# A nanobody against a lysozyme inhibitor domain

The target is a C-type lysozyme inhibitor domain-containing protein from Alphaproteobacteria, and the sequence shown may be just one domain of it. The site is a set of strands and connecting loops, rich in acidic side chains, with a few basic and hydrophobic ones among them.

Target: MRTPEIRSLFQNALLLAAASYLLAGCDELTRFTQERYECGNNPNGLVEIDFREFKKGSEAAVTFTDETIKMPIIESSDERFTLASQGLIVRVDRGSGTIRLTRGTSYRNVKCKKSKFRM

Starting nanobody: QVQLQESGGGLVQAGGSLRLSCAASGITISSASPAWYRQTPGKQRERIAIIGRSGNAMYVDSVKGRFTISRDDAKNTMYLQMNSLIPEDTAVYYCNLREISGGRIEDFWGRGTQVTVSS

This is the structural model for those sequences.
Amino acid sequence: MRTPEIRSLFQNALLLAAASYLLAGCDELTRFTQERYECGNNPNGLVEIDFREFKKGSEAAVTFTDETIKMPIIESSDERFTLASQGLIVRVDRGSGTIRLTRGTSYRNVKCKKSKFRM
Amino acid sequence: QVQLQESGGGLVQAGGSLRLSCAASGITISSASPAWYRQTPGKQRERIAIIGRSGNAMYVDSVKGRFTISRDDAKNTMYLQMNSLIPEDTAVYYCNLREISGGRIEDFWGRGTQVTVSS
């Protein structure tokens, strides 16, 4: 089919509309962007946890004094993130900023401050 | 391009002090997580001090109480004050700036500065 002038006009309008949607979509996507939990001095050495994508299977960075670990989200809700990797479970209460670090039968709670970032 | 340049290393007697500086260009240190690492020959580079986004500084046990990490956002420079030095502190010291967005981590490193502590 060879109506390139009409298809080109539709494709150009679609590309312009898609570019506009992509720009608006990027704004909307970046507005869910980053949620960070910044921890005060604590005996567990937890410095911060950084979330960009909140869905199950996405990774968050968990920073300790001596290392940073990428951990997958295994539970995500408005109230909680749960991360698990290599015998460590990190449970984030999104309302209070309380972080539970669990290894085996032992757990520790760390109080952290929630911050939200856009862009 | 991002560049980090350490200075202030050298030879010092045990019990002495040194202050390391790290000037950053191409990146704003307030947008990243400042840290100091050190490396002895034959061993892996280890993180010894980090500043969280809220300004909290955390240290590994081997340097806690003797070393102080700090930053000057106006000068775009970070520091490591090293007091009560012992021969075991002999190492190449590296400054690090880390940008974290969820599971995405980007590191910027200085070239390193030698600290030698004589007994």

Every structure and every effect on binding described here is computed, not measured. Residues are numbered sequentially along each chain, without an antibody numbering scheme. All changes are in the nanobody, and each round is compared with the baseline, the best design up to that point.

## CDR2 and the tip of CDR3

What do Arg53Lys, Ser54Gln and Gly102Phe do in round 1? The variant is predicted to bind far more weakly, and no reliable complex emerges. In the baseline, Arg53 and Ser54 rest against the target's Glu38, while the backbone of Gly102 hydrogen-bonds to its Asp50 and Ala61. A phenyl ring may crowd that close approach, though any of these changes could be responsible.

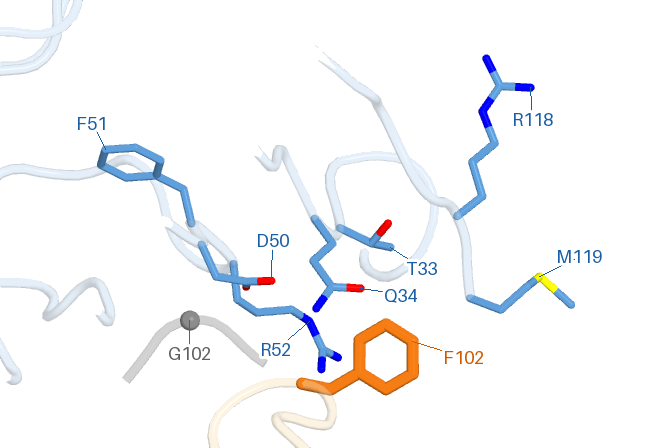
Gly102Phe overlaid on the baseline pose near Asp50, Phe51 and Arg52, with the old side chain gray, the new one orange and target residues blue. The close-ups each come from a single predicted structure, whose polar contacts are dashed; some don't hold up in repeat predictions, and the text doesn't count them.

How do Met58Gly and Gly103Arg fare? Predicted binding is much weaker, with no dependable placement. Met58 lies across the target's Gly45, Leu46, Val47 and Thr65, a largely nonpolar patch that glycine cannot cover. Arginine also adds bulk where the backbone of Gly103 bonds to the target's Glu59 and Lys70.

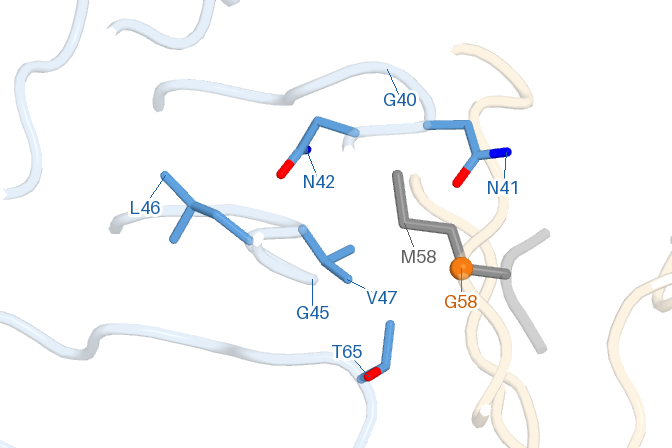
Met58Gly beside the target's Gly45, Leu46, Val47 and Thr65.

What about Arg53Tyr, Ser54Tyr and Met58Leu? This design is expected to bind far more weakly, and its position is unresolved. The tyrosines bring rings, and no positive charge, to the target's Glu38. Leucine stays hydrophobic but lacks methionine's reach.

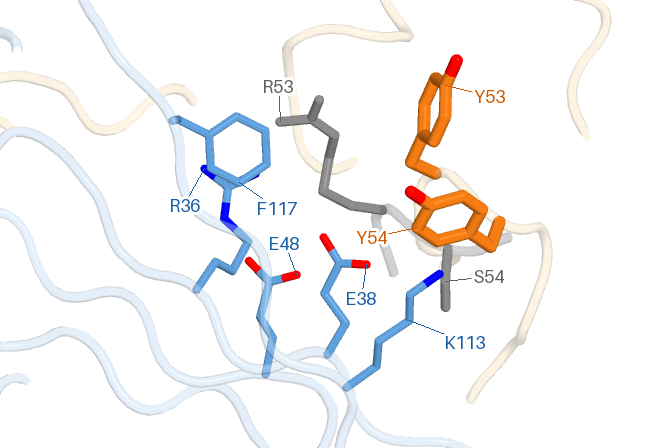
Arg53Tyr and Ser54Tyr overlaid on the baseline pose near the target's Arg36, Glu38 and Glu48.

## The margins of CDR1 and CDR2

Round 4 combines Ser33Gly, Ile50Val and Met58Ile: what follows? Modelled binding weakens sharply, leaving no convincing pose. Ser33 only grazes the target's Glu48, and Ile50 its Val47, Thr63 and Thr65. Met58 has the most contact to lose, so branched isoleucine may fit its patch poorly.

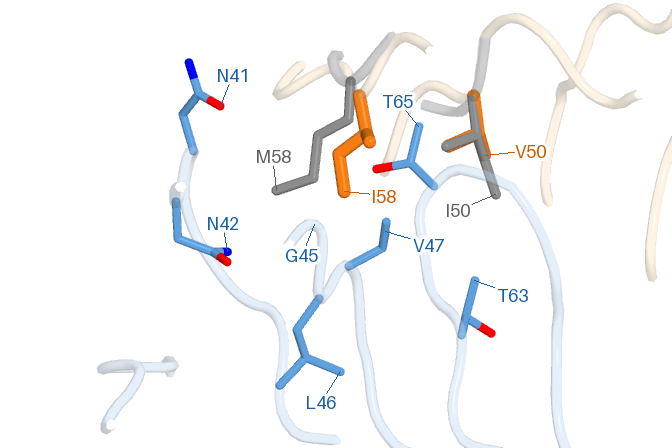
Met58Ile and Ile50Val overlaid on the baseline pose near the target's Leu46, Val47 and Thr65.

What comes of Ser33Arg, Gly52Leu and Ser54Tyr? The prediction is much weaker binding, without a settled arrangement. Each change enlarges a small residue next to the target's Glu48, Val47 or Glu38, so crowding is plausible.

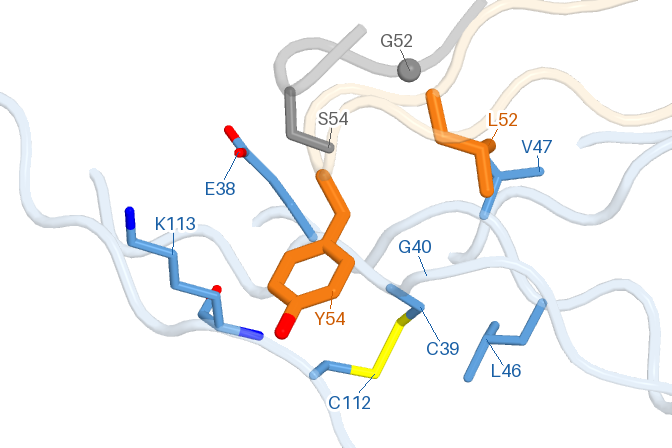
Ser54Tyr and Gly52Leu overlaid on the baseline pose near the target's Glu38, Leu46 and Val47.

How does the nanobody take Ile50Ser, Arg53Phe and Gly102Asn? It is predicted to bind far more weakly and cannot be placed with confidence. Serine shrinks a hydrophobic side chain near the target's Val47, phenylalanine removes a positive charge beside its Glu38, and asparagine may hinder the backbone bonds to its Asp50 and Ala61.

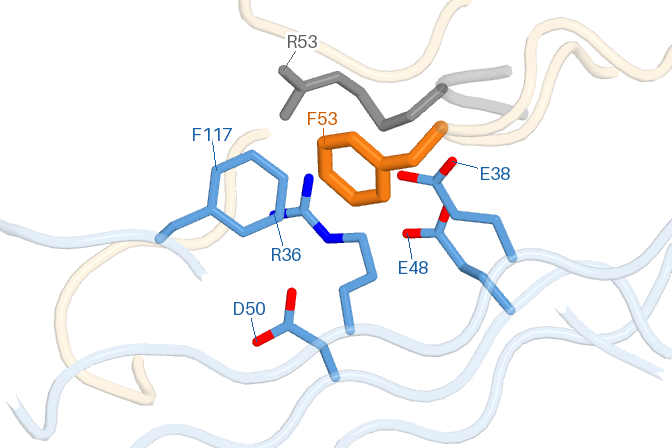
Arg53Phe overlaid on the baseline pose near the target's Arg36, Glu38, Glu48 and Asp50.

## CDR3 along the strands

What happens with Asn56Gly, Gly102Pro and Ile105Pro? Computed binding is far weaker, and the geometry is uncertain. Asn56 normally bonds to the backbone of the target's Cys39, and Ile105 leans on its Lys70. Proline restricts the backbone and has no amide hydrogen to donate, which probably ill suits a loop that binds through its main chain.

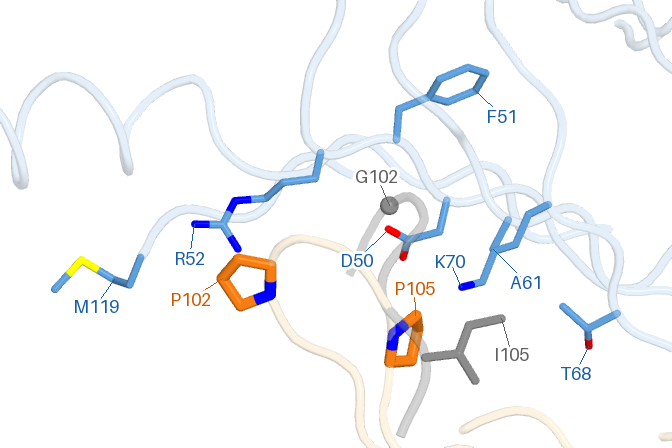
Gly102Pro and Ile105Pro overlaid on the baseline pose near the target's Asp50, Ala61 and Lys70.

Where do Tyr59Lys, Arg98Asn and Gly102Arg lead? They give much weaker predicted binding and no trustworthy complex. Tyr59 merely brushes the target's Thr65, and Arg98 bonds to its Thr68. Position 102 again gains a side chain, this time a positive one near the target's Arg52.

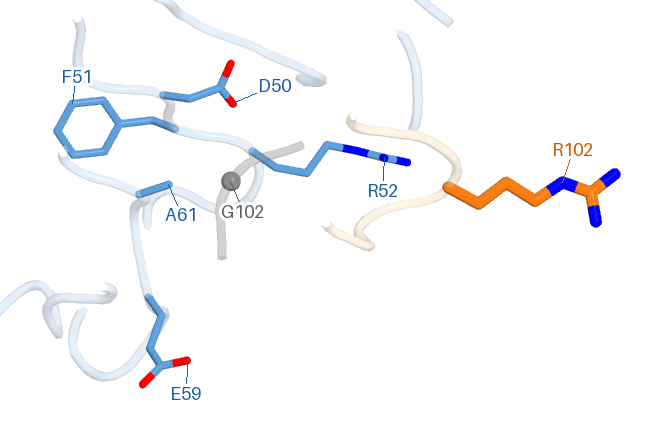
Gly102Arg overlaid on the baseline pose near the target's Asp50, Arg52 and Ala61.

What is the effect of Ser33Asn and Gly103Ala in round 9? The pair is predicted to bind more tightly and becomes the baseline. Asn33 hydrogen-bonds to the target's Glu48, which serine hardly reached. Ala103 trades its backbone bond with the target's Glu59 for packing against it, and keeps the bond to Lys70.

Elsewhere, Arg53 gains a salt bridge to the target's Glu48 and Ser54 a backbone bond to its Glu38, while Ile100 loses one to Gln34. Better pairing with the acidic side chains may explain the gain, but neither change is tested alone.

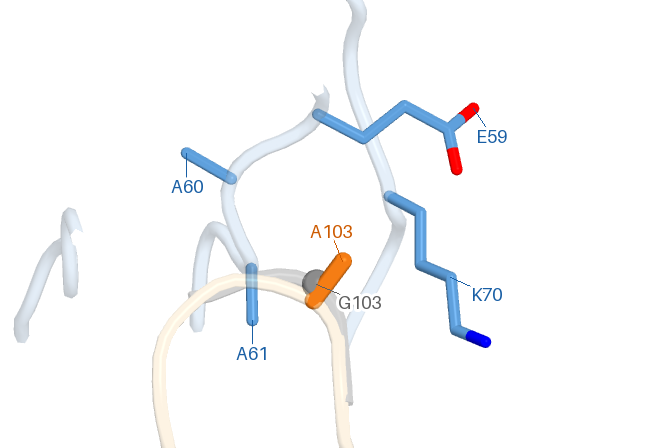
Gly103Ala beside the target's Glu59, Ala60, Ala61 and Lys70.

How do Ile50Met and Ala103His compare with this baseline? Expected binding is far weaker, with no credible docking. Ile50 now sits against the target's Thr65, and methionine alters that fit. Histidine may be too large where alanine meets the target's Glu59 and Lys70.

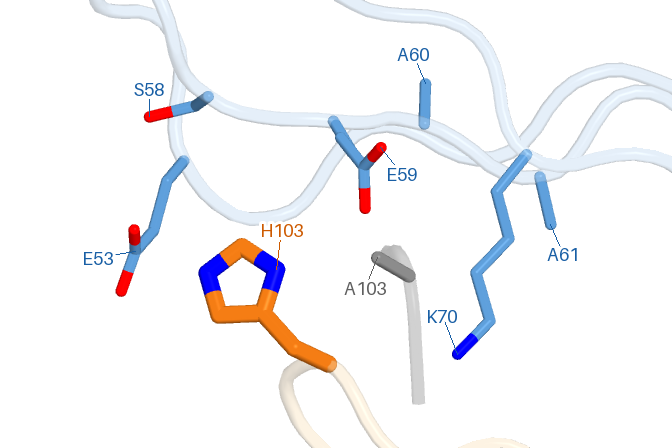
Ala103His overlaid on the baseline pose near the target's Glu59, Ala61 and Lys70.

What do Ile100Trp and Ser101Thr bring? The variant is predicted to bind more weakly. Isoleucine packs against the target's Asp50, whereas tryptophan spreads over Arg52, Glu59, Ala60, Ala61 and Lys70 too, and adds hydrogen bonds. Thr101, like serine, makes little contact. However, Gly102 loses its bond to the target's Asp50, framework Arg47 its bond to the Thr65 backbone, and Ser54 its packing on Glu38. The ring seems to gain contacts at the expense of existing ones.

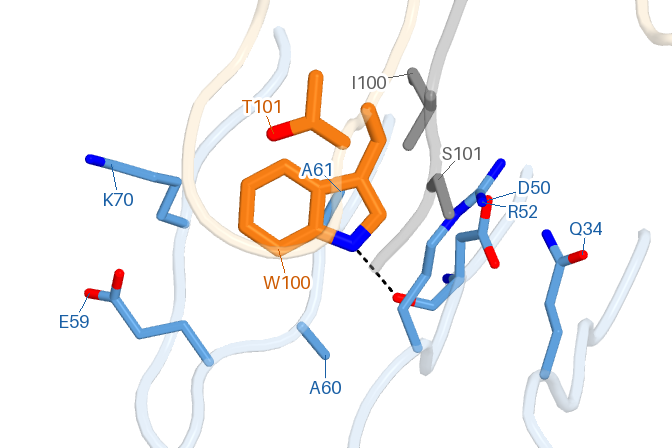
Ile100Trp and Ser101Thr beside the target's Asp50, Arg52, Glu59 and Lys70.

## CDR2 and the loop after Cys39

What results from Pro34Ala, Ser54Gly and Ile100Val in round 12? Predicted binding tightens, and all three are carried forward. Position 34 has no lasting target contact before or after, Gly54 largely lets go of the target's Glu38, and Val100 packs against its Asp50 as isoleucine did. These contacts do not explain the improvement.

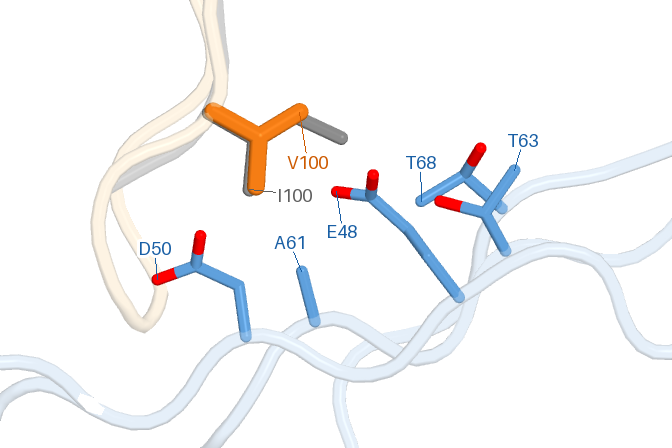
Ile100Val beside the target's Glu48, Asp50 and Ala61.

And Gly52Ser with Met58Trp? This pair is modelled as binding more weakly. Ser52 skims the target's Val47, as glycine did. Trp58 keeps the target's Val47 and Thr65 but exchanges Gly45 and Leu46 for Asn41. Although Arg98 and Ile105 gain packing on the target's Thr68, Arg47 loses its hold on Asp66 and Glu67, suggesting that the nanobody shifts to accommodate the ring.

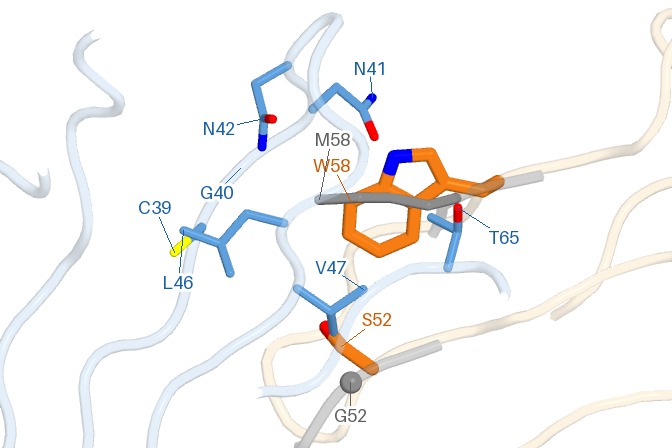
Met58Trp and Gly52Ser near the target's Asn41, Leu46, Val47 and Thr65.

How does round 14 go, with Asn56Thr, Arg98Thr and Glu99Thr? The design is predicted to bind more tightly and takes over as baseline. Thr56 gives up the bond to the target's Cys39 backbone and settles against Gly40 and Asn41, which may suit its compact shape. Neither Thr98 nor Thr99 keeps steady contact with the target, so Arg98's bond to its Thr68 appears dispensable here.

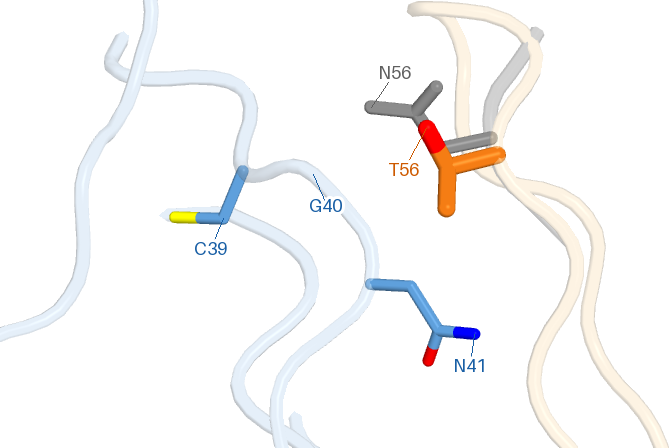
Asn56Thr beside the target's Cys39, Gly40 and Asn41.

What do Gly54Phe, Tyr59Leu and Ile105Thr do? Binding is predicted to be much weaker, and the pose is in doubt. Gly54 and Tyr59 make only glancing contacts, but Ile105 now packs against the target's Ala61, Thr68 and Lys70. Threonine offers less hydrophobic surface there, and phenylalanine may crowd the target's Glu38.

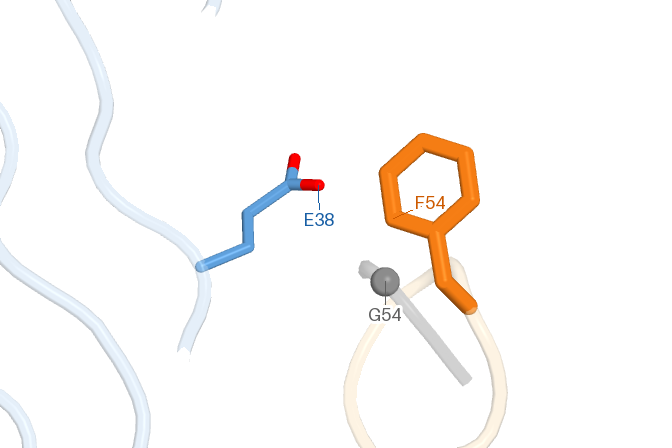
Gly54Phe overlaid on the baseline pose beside the target's Glu38.

## Around Glu48 and Asp50

How do Arg53Pro, Gly54Ser and Thr56Arg fare? The result is far weaker predicted binding. Arg53 forms salt bridges with the target's Glu48 and Asp50, despite lying near its Arg36, whereas proline makes no stable contact. Ser54 bonds to the target's Glu38, but Arg56 only brushes Cys39 and Gly40. The lost salt bridges are a likely cause.

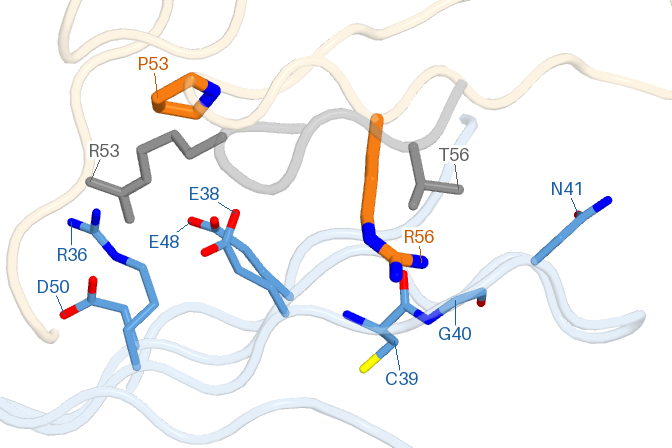
Arg53Pro and Thr56Arg near the target's Arg36, Gly40, Glu48 and Asp50.

What about Asn33Ser, Gly102Asn and Ala103Gln? Together they are expected to bind far more weakly. Ser33 still bonds to the target's Glu48, which points toward the CDR3 changes. Asn102 abandons the backbone bonds to the target's Asp50 and Ala61 for contacts with Phe32 and Arg52, and Gln103 leaves Glu59. Ser101 also loses its bond to the target's Arg52, and Arg47 its bond to Thr65. The enlarged loop tip appears displaced.

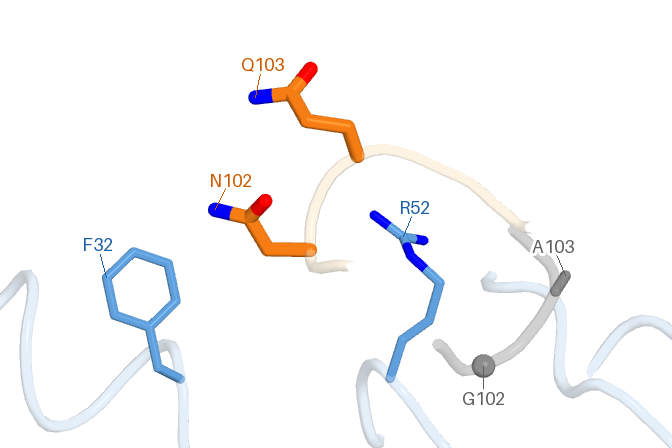
Gly102Asn and Ala103Gln near the target's Phe32 and Arg52, with the baseline nanobody overlaid on the new pose.

## What the target wants

The best design comes from round 14 and carries Ser33Asn, Pro34Ala, Ser54Gly, Asn56Thr, Arg98Thr, Glu99Thr, Ile100Val and Gly103Ala. It is predicted to bind far more tightly than the start, with a confidently modelled interface.

Final nanobody: QVQLQESGGGLVQAGGSLRLSCAASGITISSANAAWYRQTPGKQRERIAIIGRGGTAMYVDSVKGRFTISRDDAKNTMYLQMNSLIPEDTAVYYCNLTTVSGARIEDFWGRGTQVTVSS

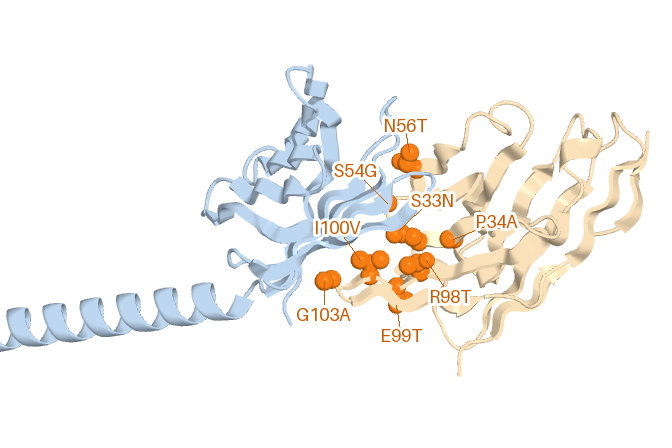
The final complex, with the target pale blue, the nanobody pale orange and side chains that differ from the start as orange spheres.

The predictions favor Arg53 paired with the target's Glu48 and Asp50, supported by a hydrogen bond from Asn33 to Glu48. They favor flexible, hydrophobic Met58 over the target's Gly45 to Val47, compact Thr56 against its Gly40 and Asn41, and isoleucines at 50 and 105 against its Thr65 and Lys70, respectively. Framework Arg47, never changed, bonds to the target's stretch from Phe64 to Thr68, and several weaker variants loosen that grip.

In CDR3 they favor a slim tip: Val100, Ser101, Ala103 and Gly102, whose backbone bonds to the target's Asp50 and Ala61. They argue against bulk at 54, 100 and 103, any side chain at 102, and replacing Arg53 or Met58. Because every round combines changes, these preferences are inferred from recurring patterns, not established one residue at a time.